The target was a bacterial single-stranded DNA-binding protein.

Target sequence: MASFNKVILMGNLTRDPEVRTTPSGLKIAKFGLAVNRKYRTRDNELKEETTFVDIDAFGTQAETLERYCEKGSPLLVEGRLRLDQWQTSNGENRSKLSVVLENFQLMGGRSAAPESKSSEATAPKPQPSKDNTLKGDDDIPF

Starting binder sequence: DDYLYYKDIFILAVKYGDYESLRELKRKGKLKIVYEGALEQALREGDYEFYSIAESRYKYVINQ

Predicted complex (target, then binder):
């Protein structure tokens, strides 16, 4: 049976990552991401919505997020949806939907590189001039 | 709350072969409930490799 589960979101952290450490020293980070959307209704009213998504990160990614992210940090995340379901001690059924982080990109802040413009290697491909007129393109950016 | 935290510990411990964390879950009386939840989740997600590894590591810990 075929299936596919992938989520890609870009937004801002709703809080500093909550980080916990296992007995063996591995890290678990949990945070929220606020994702905004603007649209027009059929009555031509402009509306804005914010969707809040819980994100779980593990291991070295959790360490990086702890070190470099805080409330408000912009972040691009890629991951998969995970539904947790359980019953409390009172017999109540609970569930929670979250994104398990697979990859992320820091979108702007003082990143892990404290000013690491390390070697300013210049661009080697000098803009070779030339007929660069592209055809084509259109390039499609992704 | 505490369940989701313990379940995440279990999942991570299975992936890294972290038997110390699995034994700690057992000492806290949480191992069976998070094992069952993690296996159920693995089936919903079609993660049969995790299911197999989790079952193997769980059985090792409970038979010590």
């Amino acid at each position: 049976m075929a299936s596919f589960n992938k989520v890609i979101l870009m937004g801002n952290l709703t809080r500093d990552p909550e980080v916990r450490t296992t007995p063996s020293g591995l890290k678990i980070a949990k945070f929220g991401l606020a994702v905004n959307r603007k649209y027009r209704t059929r009555d031509n009213e402009l509306k804005e919505e914010t969707t809040f998504v819980d994100i779980d990160a593990f291991g070295t990614q959790a360490e990086t997020l702890e070190r470099y992210c805080e409330k408000g940090s912009p972040l691009l995340v890629e991951g998969r949806l995970r539904l947790d379901q359980w019953q409390t001690s009172n017999g109540e059924n609970r569930s929670k939907l979250s994104v398990v982080l697979e990859n992320f990109q820091l979108m702007g802040g003082r990143s892990a590189a404290p000013e690491s413009k390390s070697s300013e290697a210049t661009a080697p491909k000098p803009q070779p001039s030339k007929d660069n007129t592209l055809k084509g393109d259109d390039d499609i950016p992704f | 709350d505490d369940y989701l935290y313990y379940k995440d510990i279990f999942i991570l411990a299975v992936k890294y072969g972290d038997y110390e964390s699995l034994r700690e879950l057992k000492r806290k009386g949480k191992l069976k409930i998070v094992y069952e939840g993690a296996l159920e989740q693995a089936l919903r997600e079609g993660d049969y490799e995790f299911y197999s590894i989790a079952e193997s590591r769980y059985k090792y810990v409970i038979n010590q």

All structures and binding effects described here were predicted by computation rather than measured.

The first mutant introduced I9E and Y16E into the starting binder, where Ile9 lay against target Thr22 and Tyr16 against target Leu26. The modelled interaction became much weaker, and the starting design remained the baseline. No reliable binding pose emerged. Placing carboxylates at largely nonpolar contacts was probably costly, although either substitution could have been responsible.

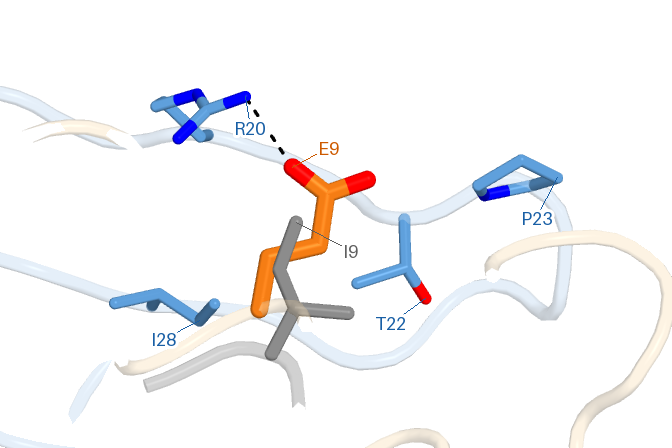
I9E is shown near target Arg20, Thr22, Pro23 and Ile28, with the old side chain gray, the new one orange and target residues blue. Dashes in these pictures mark polar contacts in a single prediction; the text counts only contacts that most of the models share.

I9M, D18G and I33Q were made together. Binder Ile9 touched target Thr22, binder Asp18 hydrogen-bonded to target Ser24, and binder Ile33 had no persistent target partner. The predicted effect was positive, and this mutant became the baseline. Met9 reached target Pro23 as well as Thr22, and Gln33 hydrogen-bonded to the backbone of target Gln87. Gly18 only grazed Ser24, but binder Ser21 gained hydrogen bonds to that residue. A longer, flexible side chain and a more pliable loop may have improved the fit, though the individual contributions were not separated.

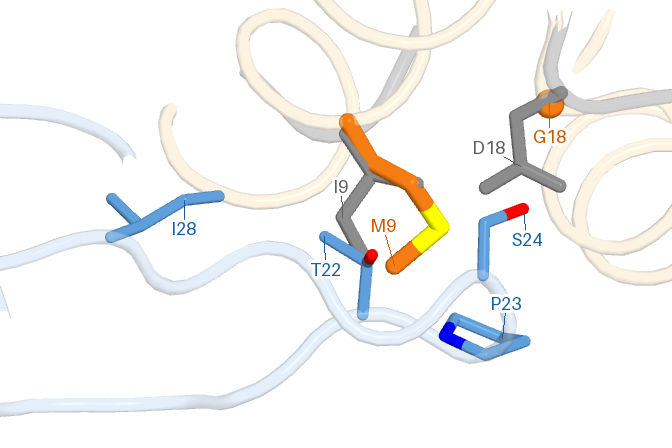
I9M and D18G are shown with target Thr22, Pro23, Ser24 and Ile28.

G18T and Q41Y replaced the binder's loop glycine beside target Ser24 and a helix 3 glutamine resting on target Arg82. The pair was computed to be strongly unfavorable. The binder could not be placed with confidence. Branched threonine may have restricted the loop, or tyrosine may have crowded Arg82.

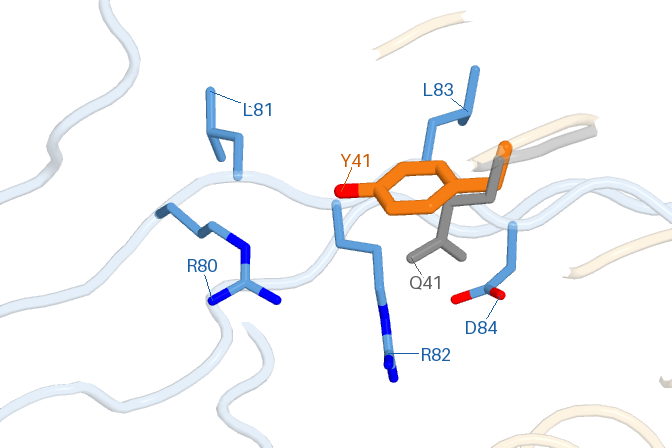
Q41Y is overlaid on the baseline pose beside target Arg80, Arg82 and Asp84.

Y5D and G18N altered binder Tyr5, which lay against target Arg20 and Ile28, and binder Gly18, at the edge of target Ser24. The predicted effect was strongly negative. The complex was poorly defined, plausibly because aspartate could not cover the surface that the ring had, or because the loop needed glycine's flexibility.

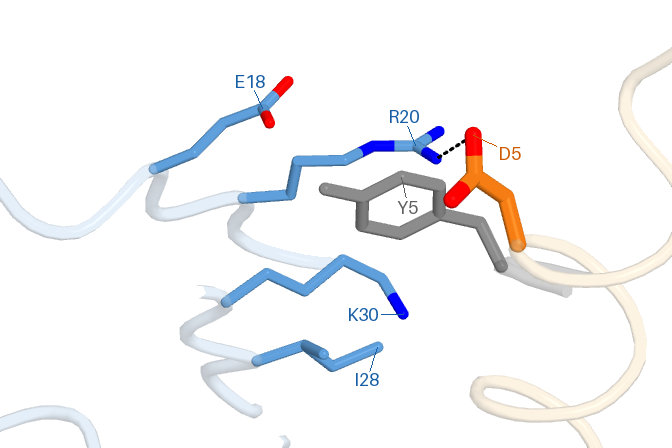
Y5D is shown with target Glu18, Arg20, Ile28 and Lys30.

L4Y and D8R both fell in binder helix 1. Leu4 nestled against target Asp84, Trp86 and Lys96, while Asp8 formed salt bridges with target Lys30 and Arg82, touched target Phe58 and lay near the like-charged target Asp56. The modelled interaction weakened sharply. No dependable pose was found. Arginine was probably repelled by the basic pair, and tyrosine may have been too large for the leucine site.

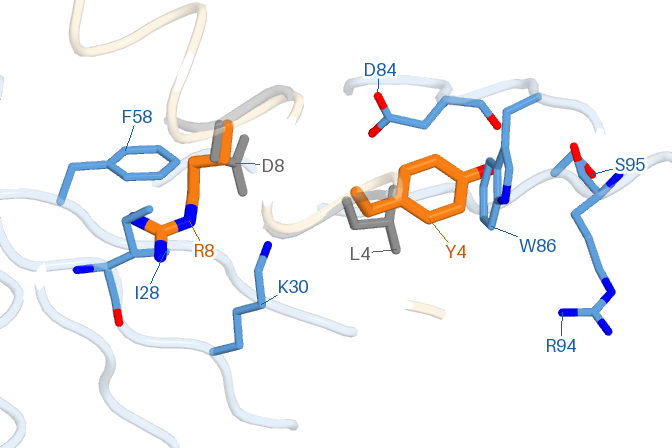
D8R and L4Y are overlaid on the baseline pose near target Lys30, Phe58, Asp84 and Trp86.

K30M and E36K changed the binder's own Lys30 and Glu36, helix 3 residues with no lasting contact with the target. The mutant was computed to be favorable and became the baseline. Neither new side chain engaged the target consistently, so the contacts did not explain the gain.

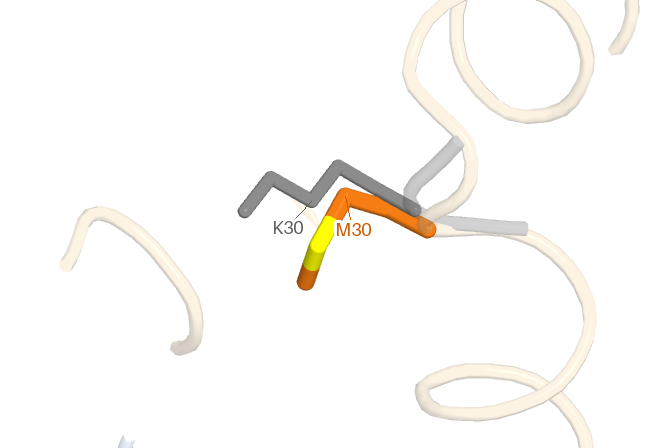
Binder K30M is shown, with no target residue close enough to draw.

L4H and Y5F replaced the binder leucine lying against target Asp84, Trp86 and Lys96 and the tyrosine lying against target Arg20 and Ile28. The predicted effect was large and negative. Both new residues kept those partners, and His4 even added a hydrogen bond to Asp84, so the contacts offered no clear cause. Partly burying a polar imidazole or losing the tyrosine hydroxyl may have outweighed the new bond.

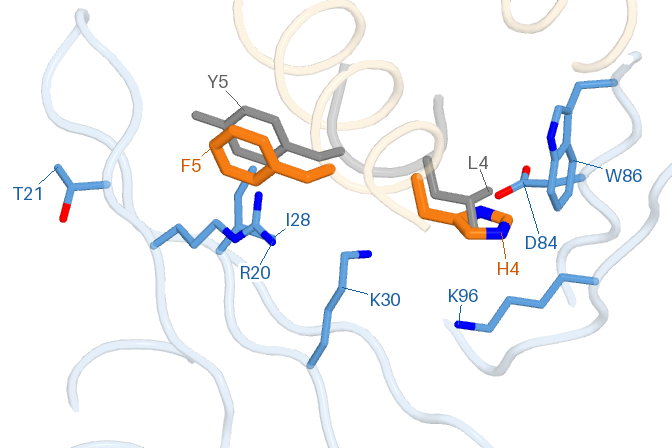
L4H and Y5F are shown with target Arg20, Ile28, Asp84, Trp86 and Lys96.

The next mutant combined L4M, L12F and E24A. Binder Leu4 occupied the site beside target Trp86, binder Leu12 contacted target Leu26, Ile28 and Phe58, and binder Glu24 touched target Pro23. The combination was computed to be highly unfavorable. Its binding geometry was uncertain. Both leucine replacements were hydrophobic, hinting that shape mattered, but shortening Glu24 could also have contributed.

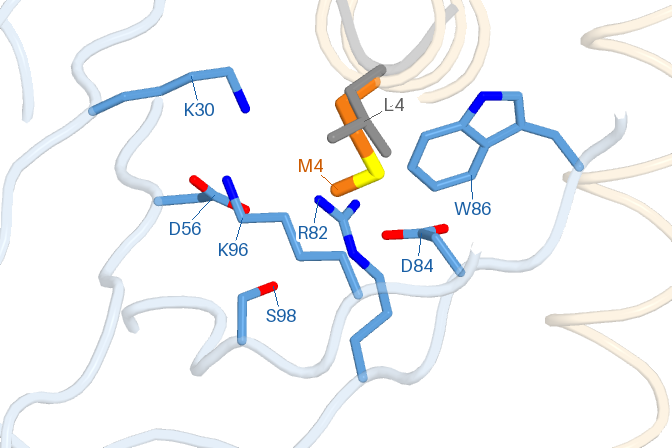
L4M is shown with target Arg82, Asp84, Trp86 and Lys96.

Y3M and Y5E exchanged two binder tyrosines, Tyr3 against target Trp86 and Tyr5 against target Arg20 and Ile28. The modelled interaction was far weaker than the baseline's. No convincing pose remained. Loss of broad aromatic surfaces was a likely cause, and an acid near Arg20 apparently did not compensate.

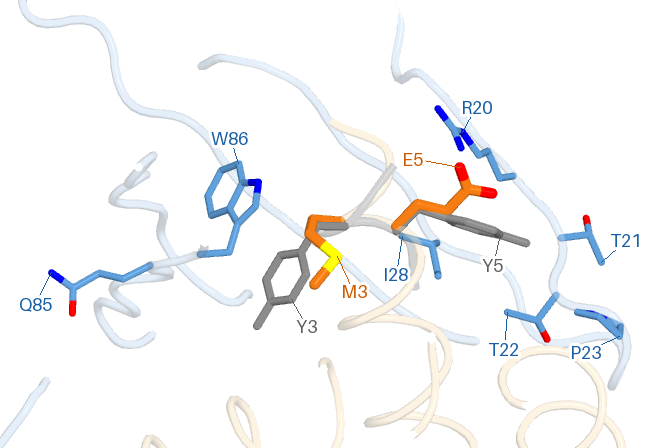
Y5E and Y3M are overlaid on the baseline pose near target Arg20, Ile28 and Trp86.

D1Q, D8N and Q41E came next. Binder Asp1 had no regular target contact, binder Asp8 bridged target Lys30 and Arg82, and binder Gln41 leaned on that same arginine. The predicted effect was strongly negative. The new contacts could not be assigned reliably. Asparagine resembles aspartate in size but lacks its charge, making lost salt bridges a plausible cause, though D8N was not tested alone.

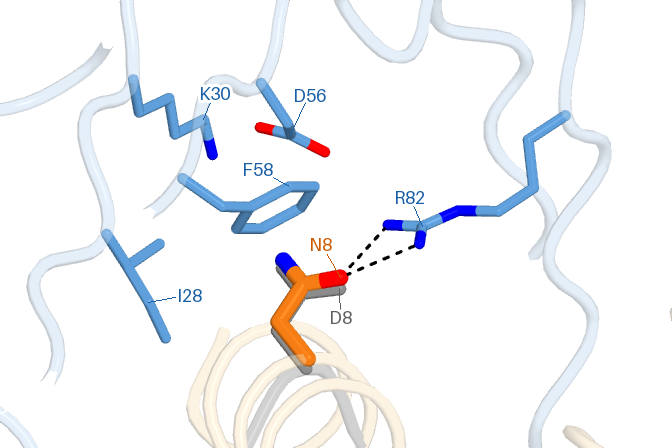
D8N is shown with target Lys30, Asp56, Phe58 and Arg82.

D8Q and E20L neutralized binder Asp8, the partner of target Lys30 and Arg82, and binder Glu20, which touched target Pro23. This mutant was computed to be markedly unfavorable. The binder shifted on the target, with Leu20 still against Pro23, while Gln8 met target Ile28 and Phe58 and the salt bridges disappeared. This suggested that the charge of Asp8 helped hold the binder in register.

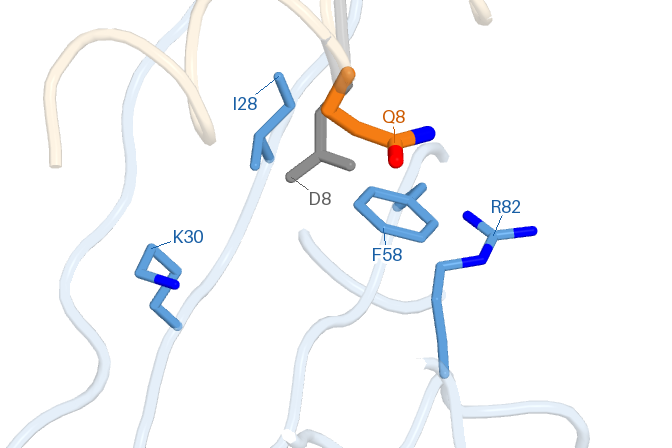
D8Q is shown with target Ile28, Lys30, Phe58 and Arg82.

E20D and S21K lay in binder helix 2, where Glu20 contacted target Pro23 and Ser21 hydrogen-bonded to target Ser24 through both backbone and side chain. The modelled interaction became much weaker. The binder's position was unresolved. Lysine probably could not reproduce serine's close hydrogen bonding, and the shorter aspartate may have reached Pro23 less well.

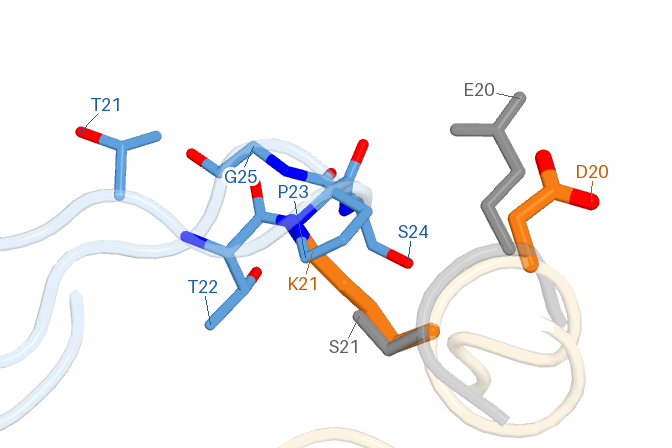
S21K and E20D are overlaid on the baseline pose beside target Pro23, Ser24 and Gly25.

Y5S and D8N removed the binder's ring against target Arg20 and Ile28 and its charge beside target Lys30 and Arg82. A large negative effect was predicted. No trustworthy complex was obtained, consistent with helix 1 losing both packing and electrostatic attraction.

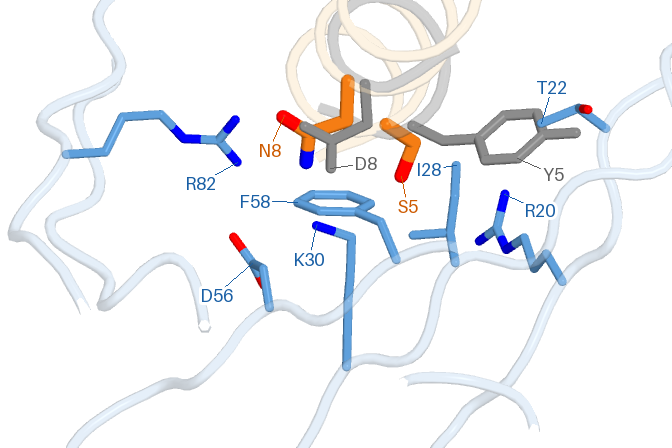
D8N and Y5S are overlaid on the baseline pose near target Arg20, Ile28, Lys30 and Arg82.

Y5H and S21R changed binder Tyr5, on target Arg20 and Ile28, and binder Ser21, the hydrogen-bonding partner of target Ser24. The substitutions were computed to be very unfavorable. The pose was indeterminate. Histidine's smaller, more polar ring may have replaced tyrosine poorly, and arginine may not have fitted against the target loop.

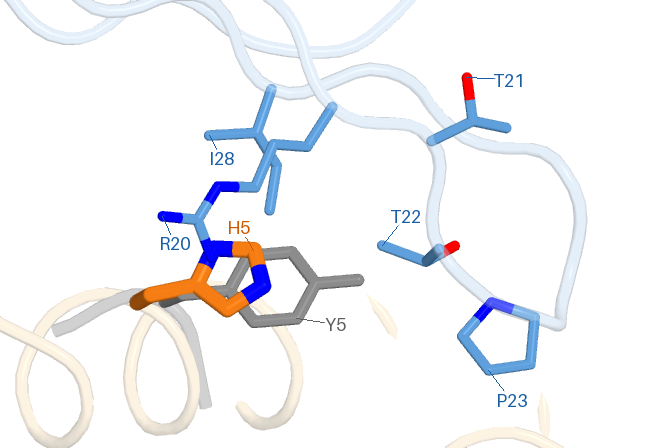
Y5H is overlaid on the baseline pose beside target Arg20, Thr21 and Ile28.

Q41L and E55Q replaced binder Gln41, which rested on target Arg82, and binder Glu55, a helix 4 residue without sustained target contact. The modelled interaction got stronger, and both substitutions entered the baseline. Leu41 still lay against Arg82, Gln55 stayed unengaged, and binder Tyr5 gained a hydrogen bond to the backbone of target Thr21. Leucine may have suited the aliphatic part of the arginine, although an indirect effect of E55Q could not be excluded.

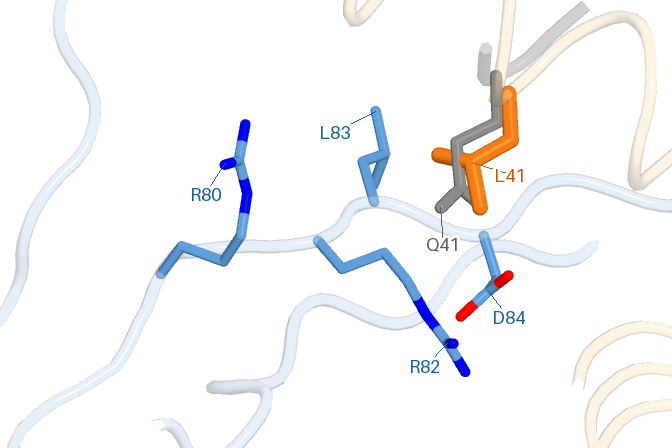
Q41L is shown with target Arg80, Arg82, Leu83 and Asp84.

Y5N and K7Y were combined with the reversion L41Q. Binder Tyr5 contacted target Arg20, Thr21 and Ile28, binder Lys7 formed a salt bridge with target Asp84, and binder Leu41 touched target Arg82. The predicted effect was strongly negative. No pose could be trusted, perhaps because an aromatic contact, an ion pair and leucine packing were given up together.

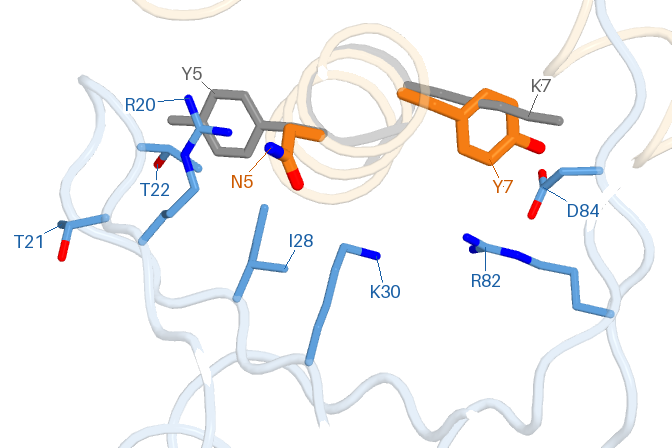
Y5N and K7Y are overlaid on the baseline pose near target Arg20, Thr21, Ile28 and Asp84.

The best design overall carried I9M, D18G, K30M, I33Q, E36K, Q41L and E55Q. It was computed to be far more favorable than the starting binder, and its interface was predicted with confidence.

Final binder sequence: DDYLYYKDMFILAVKYGGYESLRELKRKGMLKQVYKGALELALREGDYEFYSIAQSRYKYVINQ

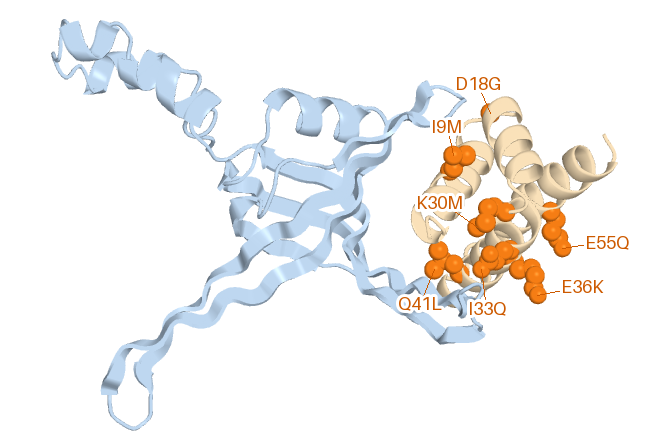
The final complex is shown with the target pale blue, the binder pale orange and side chains that differ from the start as orange spheres.

Taken together, the predictions favored a binder whose helix 1 matched both the charges and the nonpolar patches of the target's strands. This meant an acid at position 8 for target Lys30 and Arg82, and lysine at 7 for target Asp84. Leucine suited position 4, against target Trp86 and Lys96, and position 12, against target Leu26, Ile28 and Phe58. Tyrosines at 3, 5 and 16 covered target Trp86, the Arg20 and Ile28 patch, and Leu26, respectively. Around target Pro23 and Ser24, the favored binder combination was a flexible, nonpolar Met9 with small Gly18 and Ser21. From binder helix 3, Leu41 met target Arg82, while Gln33 and Arg44 hydrogen-bonded to the backbone of target Gln87 and Leu83.

The predictions disfavored mutants that neutralized or reversed the charge of binder Asp8, replaced Leu4, Tyr5 or Leu12 even conservatively, put acids at positions 9 and 16, enlarged Gly18 or Ser21, or placed tyrosine or glutamate at 41. Because every mutant carried more than one substitution, these preferences were inferred from combinations.